Antibody variants against ribosomal silencing factor RsfS

Target, RsfS from Aminobacteriaceae: MSDKKELVNQYMFLLDALADKRGLDITLMDLGEKSTISDTFILVTANSDIHMGTLLNATEEALDKKGVSSIIEGRNSTQWCLIDAGNIVIHIFSRKGREFYHLEKVWGDCPSYSYEYLD

Starting antibody Fv: VH: EVQLVQSGAEVKKPGASVKVSCKASGYKFNLIIMHWVRQAPGQGLEWIGYIIPAIDSTTYRRKFQGRVTMTADTSTSTVYMELSSLRSEDTAVYYCARKLLLPLPGLYKVYWGQGTLVTVSS VL: DVQVTQSPSSLSASVGDRVTITCRSSQSVLVRKGKSLLSWYLHKPGKAPQLLIYEASTRASGVPDRFSGSGSGTDFTLTISSLQPEDFATYYCQQENSYTWTFGQGTKVEIK

Predicted structure:
């Protein structure tokens, strides 16, 4: 309860950046003790290739503003772009990519939080 | 059970190309990173590069840039490593090695193929 | 490029001996959630490499407790507390940085 609120507040700058660019189905997943590599995922769906690029740029800008380094995989992908910022990984999917890879299903036991619910 | 099965041994002449395959079974292909590693006779393990099949992302060790190409066929759960402009020093056993791209709870495993001997001789 | 150097390059030991192998990286090894991304492998001719230790100190599944790893930053150690006949092999440390792998040159452990 309080841990979930604190985690959301910690990464609100990313959630806000994605929402400002109209990212769809924005979800924060708390991997917690179940991962030794990353504590948190953010998932977002784009409605087009151009929208994926827009969300990627917004993510990079938000991380840069906080002084957080990242590594980008799949920058030109039409299905899945991965931004690895260490303690958090941001996943930008097409709708087909989101449904095909099923990251929520793979980590279905992890607490998750839908950003759209905040409003 | 995850298994990685590589294609058979190859004998090539200098200047030729070789394409080694690595087929995964017992696992969804889309959440992995596939590394390639080789060992020449009397030498240590040498990392060549990786492919992330789900996003068709590749990174190669600088030494191999321009000579190596990695591809994946997700419909057959197979990755390929092609090495061109072969030289005698490319004689080695080539391994594929699979790791999860994203960690699963409580699991850190690396699965290795059986190795493929590539011999480059005139 | 990151350089990873093992010491010694080879050693001779008897069954029952304590063996120590060191690994030094030219750059600080990447840390995730307080764990250094450094692994140790055992490799025998004709076999695929076998993972022994990951995250500097965590034993892989099925690896005997005579194998232990330690270290941080640039300096890491693999210890075999009581060498067994099956432990005569070449050992490699392996660093991971941004998904890329760098192996040390290897340490050959031979029977005395």
């Amino acid at each position: 309860m309080s841990d979930k609120k604190e985690l959301v507040n910690q990464y609100m700058f990313l959630l806000d950046a994605l929402a400002d660019k109209r990212g769809l189905d924005i979800t924060l997943m708390d991997l917690g003790e179940k991962s030794t590599i990353s504590d948190t995922f953010i998932l977002v769906t784009a409605n087009s290739d151009i929208h994926m690029g827009t969300l990627l740029n917004a993510t990079e800008e938000a991380l840069d503003k906080k002084g957080v380094s990242s590594i980008i995989e799949g920058r030109n992908s039409t299905q899945w772009c991965l931004i690895d910022a260490g303690n958090i990984v941001i996943h930008i999917f097409s709708r087909k990519g989101r449904e095909f890879y099923h990251l929520e299903k793979v980590w279905g036991d992890c607490p998750s939080y839908s950003y759209e619910y905040l409003d | 059970e995850v298994q990685l099965v590589q294609s058979g041994a190859e004998v090539k002449k200098p200047g030729a190309s070789v394409k080694v395959s690595c087929k995964a079974s017992g696992y969804k292909f889309n959440l992995i990173i596939m590394h390639w590693v080789r060992q020449a006779p009397g030498q240590g393990l040498e990392w060549i590069g990786y492919i992330i099949p789900a996003i068709d992302s590749t990174t190669y060790r600088r030494k191999f840039q321009g000579r190596v190409t990695m591809t994946a066929d997700t419909s057959t759960s197979t990755v390929y490593m092609e090495l061109s402009s072969l030289r005698s020093e490319d004689t080695a056993v080539y391994y594929c090695a699979r790791k999860l791209l994203l960690p699963l709870p409580g699991l850190y495993k690396v699965y290795w193929g059986q190795g493929t001997l590539v011999t480059v001789s005139s | 490029d990151v350089q990873v150097t093992q010491s010694p390059s080879s050693l001779s030991a008897s069954v029952g001996d304590r063996v120590t192998i060191t690994c030094r990286s030219s750059q600080s090894v990447l840390v995730r959630k307080g764990k250094s991304l450094l692994s140790w492998y055992l490799h025998k001719p004709g076999k695929a490499p076998q993972l022994l230790i990951y995250e500097a100190s965590t034993r892989a599944s099925g690896v005997p407790d005579r194998f232990s790893g330690s270290g941080s930053g640039t300096d890491f150690t693999l210890t075999i507390s009581s060498l067994q006949p099956e432990d005569f092999a070449t050992y490699y440390c392996q660093q991971e940085n941004s998904y890329t792998w760098t192996f040390g040159q290897g340490t050959k452990v031979e029977i005395k």

The site on RsfS spans strands bearing Phe41, Ile71, Glu73, Trp80, Leu82 and Asp84, the loop from Gly32 to Asp39, helical Tyr101 and Leu103, and Trp107 in another loop. Antibody residues are always marked VH or VL, and unmarked residues are the target's. Numbering is sequential along each chain.

Every structure and binding outcome here comes from computation, not measurement. Each round makes one change to the reference, the best design so far, beginning with the starting Fv.

Round 1. Problem: VH Leu102 in CDR-H3 rests against Phe41, Trp80, His91, Leu103 and Trp107. Is VH p.Leu102Phe a predicted gain or loss for binding? Solution: A predicted gain, and the variant becomes the reference. The ring keeps Phe41, His91 and Trp107, and trades Trp80 and Leu103 for Ile37, Leu82 and Val89. A broader side chain may suit this largely nonpolar patch.

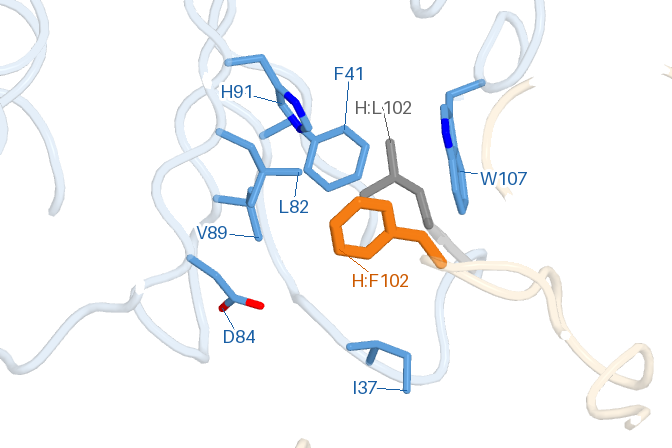
VH p.Leu102Phe, with the old side chain gray, the new one orange, and target residues including Ile37, Phe41, Leu82 and Val89 blue. The close-ups each come from a single predicted structure, whose polar contacts are dashed; the text goes by what most predictions agree on, which may be fewer bonds.

Round 2. Problem: VL Lys33 in CDR-L1 forms a salt bridge with Asp39, hydrogen-bonds to the Gly32 and Ser35 backbone, and lies along Thr36, Ile37 and Ser38. How would you classify VL p.Lys33Ser for predicted affinity? Solution: Strongly affinity-reducing in the model, so the reference stands. Serine hydrogen-bonds to Asp39 and, through its backbone, to Asn87. It probably lacks the reach and charge to hold the target loop as lysine does.

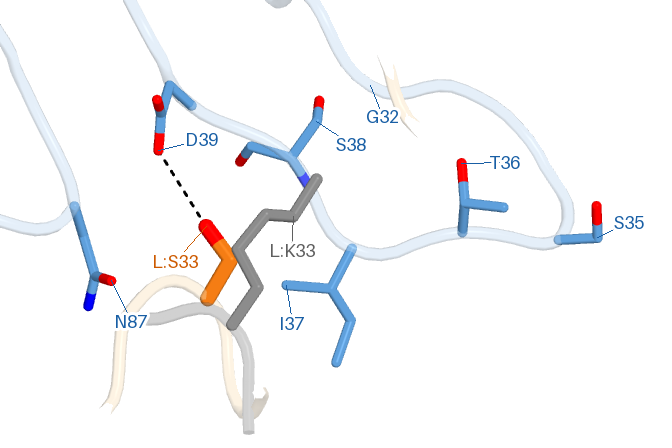
VL p.Lys33Ser with target Gly32, Ser35, Asp39 and Asn87.

Round 3. Problem: VH Ser57 in CDR-H2 hydrogen-bonds to Glu73. Before VH p.Ser57Met goes on the order sheet, is it expected to hurt binding? Solution: Yes, predicted binding suffers badly, and serine stays. The variant has no reliably modelled position on the target, so its contacts cannot be read. Plausibly, methionine removes a hydroxyl that Glu73 favors and adds bulk where space is short.

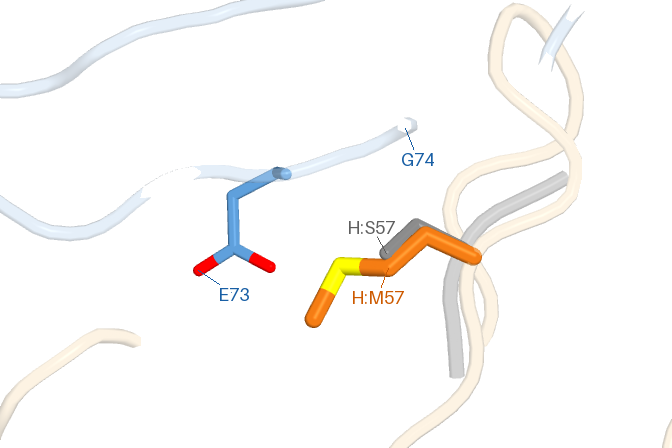
VH p.Ser57Met with target Glu73 and Gly74.

Round 4. Problem: VH Ile55 in CDR-H2 sits against Glu73, Trp80 and Leu82. Would you expect a gain or a loss from VH p.Ile55Asp? Solution: A large predicted loss, and the change is dropped. No dependable arrangement of the complex emerges. A carboxylate would likely be costly to bury against Trp80 and Leu82, and could repel Glu73.

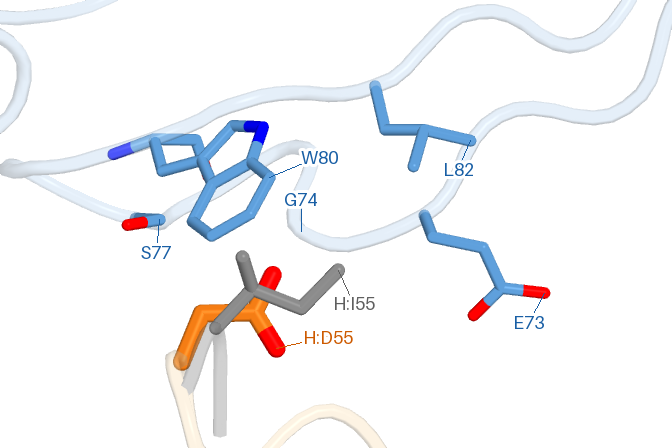
VH p.Ile55Asp, laid onto the earlier design's pose, with target Glu73, Trp80 and Leu82.

Round 5. Problem: VH p.Ser57His replaces the serine that hydrogen-bonds to Glu73 with a polar ring. Is it predicted to enhance affinity, reduce it or be neutral? Solution: Computed affinity falls sharply, and the reference holds. The model cannot place this variant with confidence. Histidine can donate a hydrogen bond yet fares like methionine, which suggests that small size matters here.

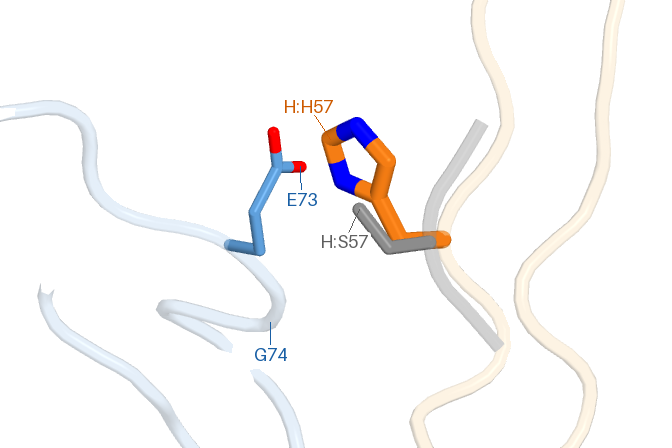
VH p.Ser57His with target Glu73 and Gly74.

Round 6. Problem: VL Arg32 in CDR-L1 makes a salt bridge with Asp84 and touches Gly86. Would VL p.Arg32His hurt predicted binding? Solution: Yes, modelled binding suffers, so arginine remains. Histidine touches Ile37 and Gly86 and hydrogen-bonds to the Ile37 backbone, but the salt bridge is gone. The shorter, mostly neutral side chain apparently cannot make up for that charge pair.

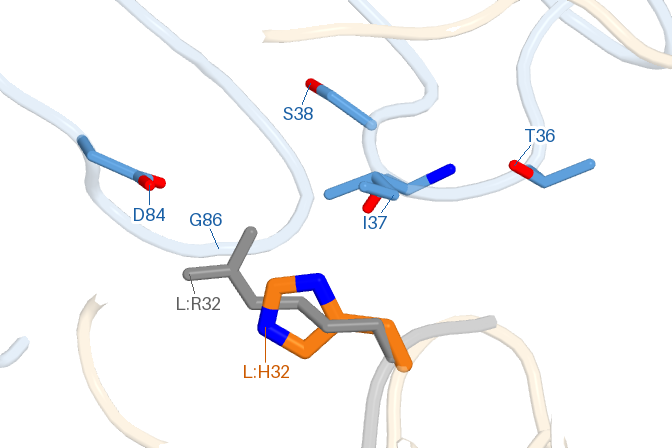
VL p.Arg32His with target Ile37, Asp84 and Gly86.

Round 7. Problem: VL Ser98 in CDR-L3 contacts Ile71. In your view, is VL p.Ser98Trp a gain or a loss? Solution: A large predicted gain, and this is the new reference. Tryptophan keeps Ile71 and spreads over Ser69, Ser70, Asp84, Ala85 and Gly86. Hydrogen bonds to the target backbone also appear, from VH Ser57 to Gly74 and from VL Arg32 to Ile37 and Gly86. The indole probably covers surface that serine leaves open, and may steady the wider interface.

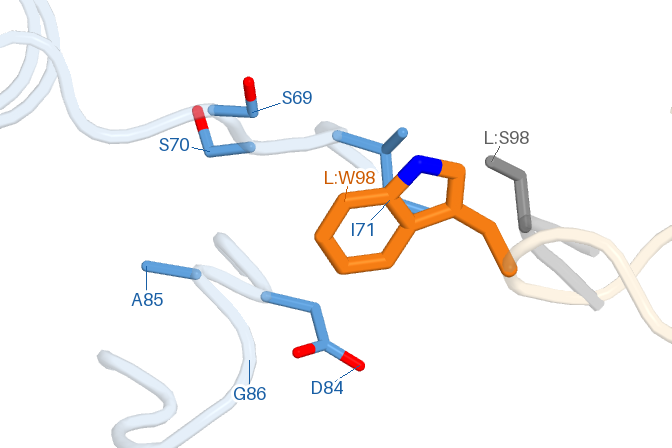
VL p.Ser98Trp with target Ser69 to Ile71 and Asp84 to Gly86.

Round 8. Problem: VH Phe102 now touches Phe41, Leu82, Val89, His91 and Trp107. How would you classify the reversal VH p.Phe102Leu? Solution: About neutral for predicted affinity, so phenylalanine stays. Leucine reaches Trp80 and Leu103 instead of Leu82 and Val89, while VH Leu101 picks up Trp80 and Leu82. That neighbor may compensate, although hydrogen bonds to Gly74 and Thr36 lapse elsewhere. The ring's advantage in round 1 seems to depend on the surrounding design.

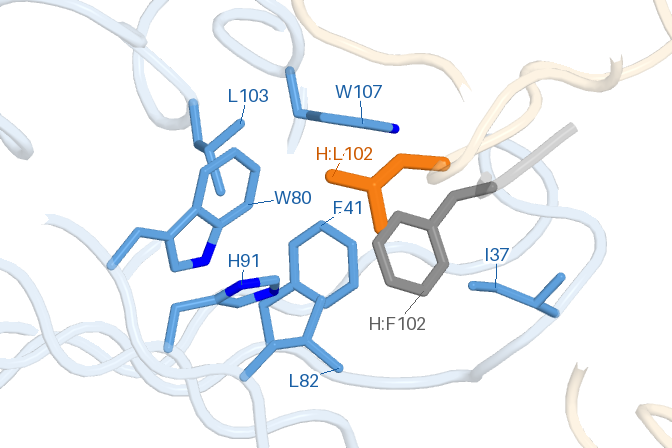
VH p.Phe102Leu with target Phe41, Trp80, His91, Leu103 and Trp107.

Round 9. Problem: VH Leu107 in CDR-H3 makes no lasting contact with the target. Should we expect VH p.Leu107Tyr to hurt binding? Solution: No, the prediction is essentially neutral, and the reference is unchanged. Tyrosine finds no consistent partner either, presumably because this position lies outside the contact surface.

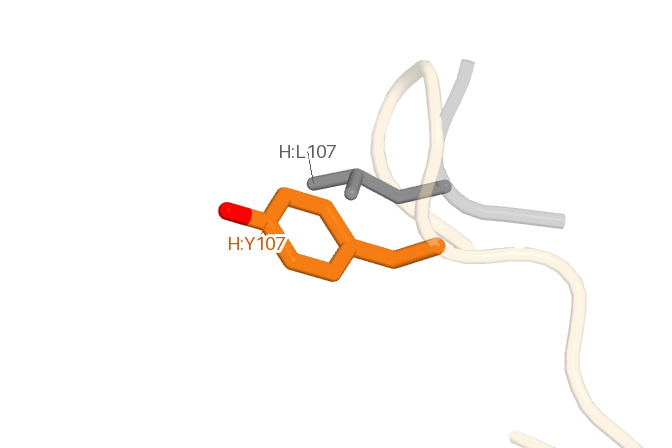
VH p.Leu107Tyr, with no target residue near enough to draw.

Round 10. Problem: VH p.Ile55Tyr puts an aromatic ring where isoleucine meets Glu73, Trp80 and Leu82. Is that a gain or a loss? Solution: A large computed loss, and the change is set aside. Tyrosine keeps those partners and adds Gly74, but VH Ser57 loses its packing against Glu73 and its bond to the Gly74 backbone, and VL Trp98 loses Ala85. The ring may crowd other residues out of position.

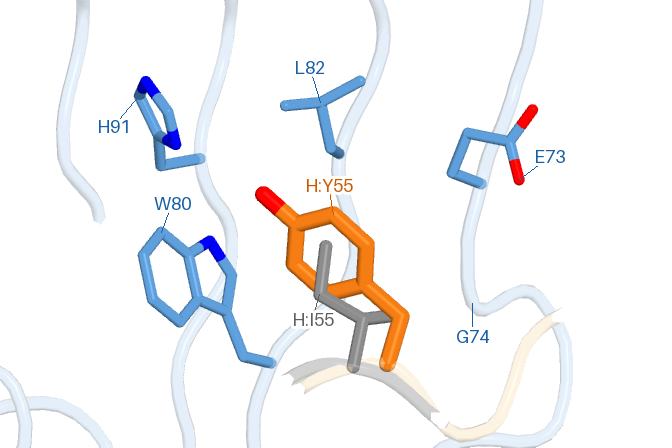
VH p.Ile55Tyr with target Glu73, Gly74, Trp80 and Leu82.

Round 11. Problem: VH p.Ile55Leu swaps the same isoleucine, beside Glu73, Trp80 and Leu82, for its isomer. Is the expected effect enhancing, reducing or neutral? Solution: Affinity-enhancing by prediction, and the variant takes over as the reference. Leucine touches the same residues, and VH Ala54 loses a backbone hydrogen bond to Tyr101, so the contacts do not explain the gain. Branching farther from the backbone may simply fit better.

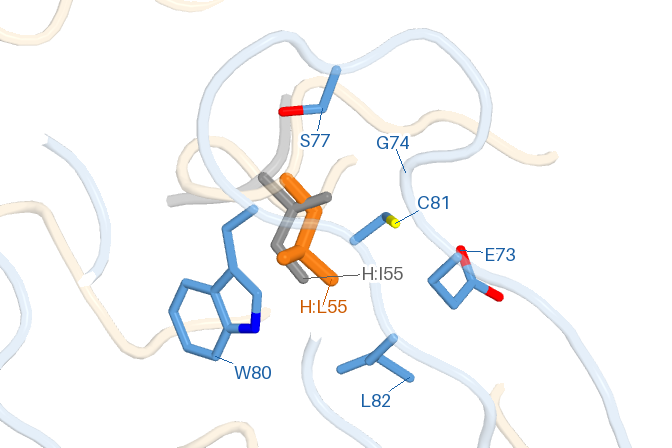
VH p.Ile55Leu with target Glu73, Trp80 and Leu82.

Round 12. Problem: VL Tyr99 in CDR-L3 lies against Ile71, Glu73 and Asp84, and hydrogen-bonds to Asp84. Before ordering VL p.Tyr99Trp, should we expect it to hurt? Solution: Yes, predicted binding weakens, and tyrosine is kept. Tryptophan retains the hydrogen bond and touches Ile71 and Glu73, but no longer packs against Asp84. Among other shifts, VH Phe102 exchanges Leu82 and Val89 for Trp80, and VH Leu104 leaves Trp107. The larger ring may disturb how CDR-H3 sits.

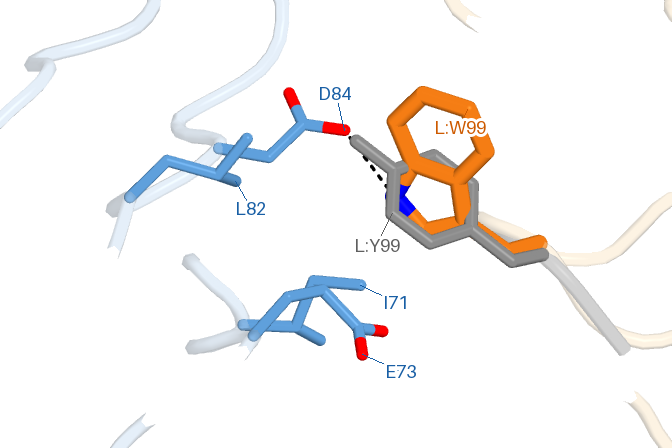
VL p.Tyr99Trp with target Ile71, Glu73, Leu82 and Asp84.

Round 13. Problem: VL p.Tyr99Thr puts a short hydroxyl-bearing side chain where tyrosine meets Ile71, Glu73 and Asp84. Would you call it a gain or a loss? Solution: A predicted loss, leaving the reference in place. Threonine hydrogen-bonds to Glu73 but gives up Ile71 and Asp84, and VH Phe102 again loses Leu82 and Val89. Together with round 12, this suggests that tyrosine offers a suitable combination of size and reach.

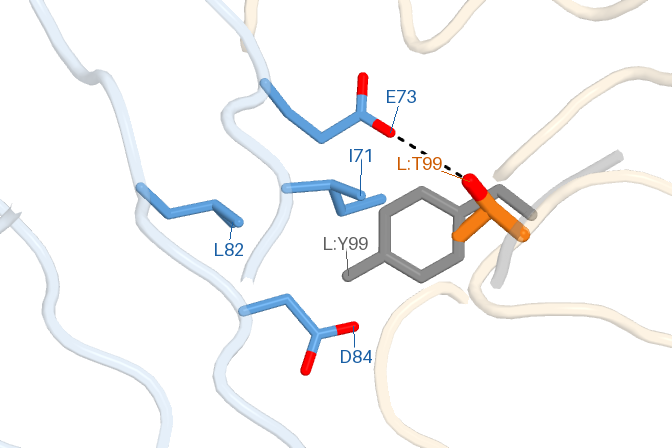
VL p.Tyr99Thr with target Ile71, Glu73, Leu82 and Asp84.

Round 14. Problem: VH Leu104 in CDR-H3 leans on Trp107. Which class fits VH p.Leu104Pro: enhancing, reducing or neutral? Solution: Roughly neutral for computed affinity, and the change is not carried forward. Proline leaves Trp107 and only grazes Lys34 and Thr36. The leucine contact therefore seems to contribute little.

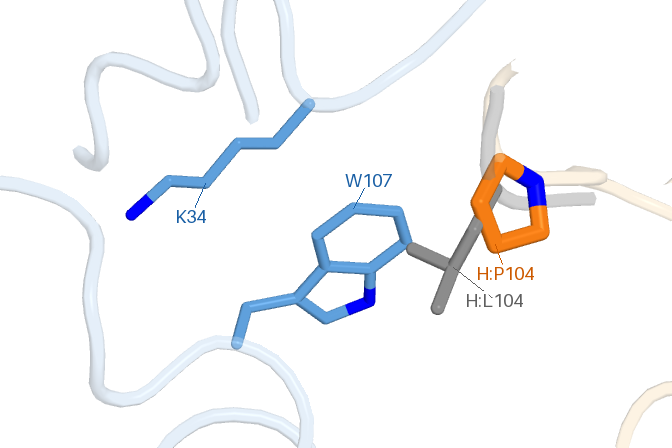
VH p.Leu104Pro with target Lys34 and Trp107.

Round 15. Problem: VL Arg32 now pairs with Asp84, touches Ile37 and hydrogen-bonds to the Ile37 and Gly86 backbone. Does VL p.Arg32Glu hurt modelled binding? Solution: Yes, predicted binding suffers greatly, and arginine stays. Glutamate touches Gly86, loses the backbone bonds and brings a negative charge close to Asp84. Repulsion would explain why it costs more than histidine does in round 6.

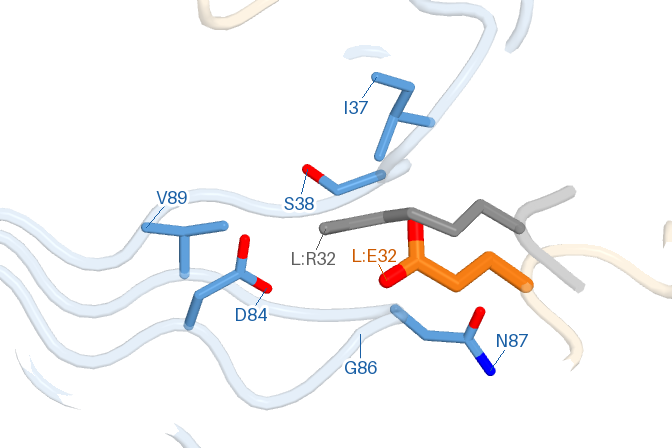
VL p.Arg32Glu with target Ile37, Asp84 and Gly86.

Round 16. Problem: VL Trp98 covers Ser69 to Ile71 and Asp84 to Gly86. Is VL p.Trp98Leu a gain or a loss? Solution: A computed loss, so tryptophan remains. Leucine reaches only Ile71, as serine does, and VL Arg32 loses its bond to the Gly86 backbone. Nonpolar character alone seems insufficient without the breadth of the indole.

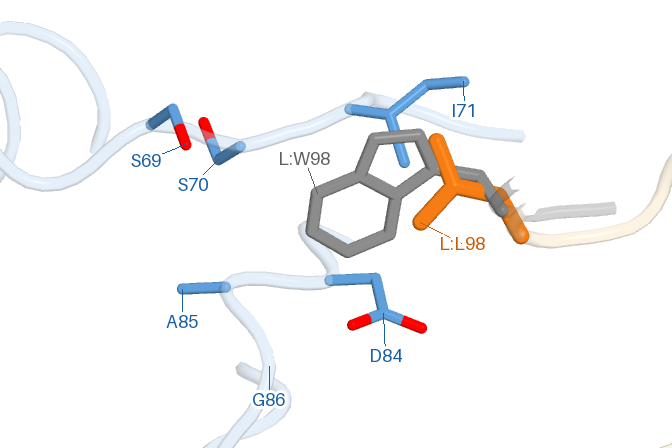
VL p.Trp98Leu with target Ser69 to Ile71 and Asp84 to Gly86.

The best design of the series is the reference from round 11. It combines VH p.Leu102Phe, VL p.Ser98Trp and VH p.Ile55Leu, has a confidently modelled interface, and ranks far above the start in predicted binding.

Its sequence: VH: EVQLVQSGAEVKKPGASVKVSCKASGYKFNLIIMHWVRQAPGQGLEWIGYIIPALDSTTYRRKFQGRVTMTADTSTSTVYMELSSLRSEDTAVYYCARKLLFPLPGLYKVYWGQGTLVTVSS VL: DVQVTQSPSSLSASVGDRVTITCRSSQSVLVRKGKSLLSWYLHKPGKAPQLLIYEASTRASGVPDRFSGSGSGTDFTLTISSLQPEDFATYYCQQENWYTWTFGQGTKVEIK

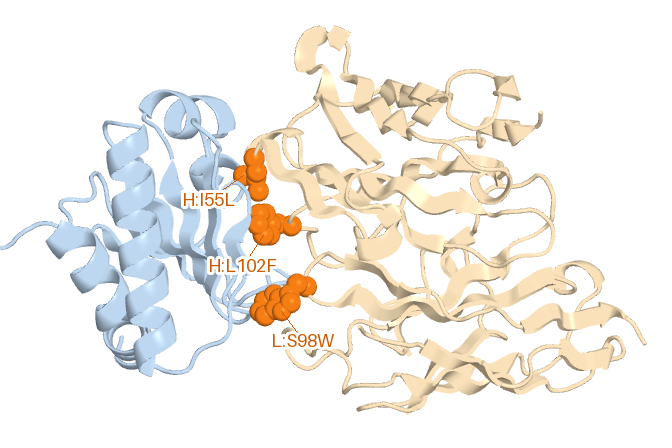
The whole final complex, with the target pale blue, the antibody pale orange, and side chains that differ from the start as orange spheres.

Against this site, the predictions favor nonpolar side chains of suitable shape: a broad tryptophan at VL 98 over Ile71 and its neighbors, and leucine at VH 55 against Trp80 and Leu82. Phenylalanine suits VH 102 near Phe41 and His91, though leucine does about as well once VL Trp98 is present.

They also favor a partner for each acidic residue at the core of the site: VL Lys33 for Asp39, VL Arg32 and VL Tyr99 for Asp84, and the small VH Ser57 for Glu73. VH 104 and VH 107 appear indifferent to the changes tried. The models argue against acidic side chains at VH 55 or VL 32, shorter neutral replacements for the basic CDR-L1 pair, extra bulk at VH 55 or VH 57, a smaller residue at VL 98, and either enlarging or shrinking VL Tyr99.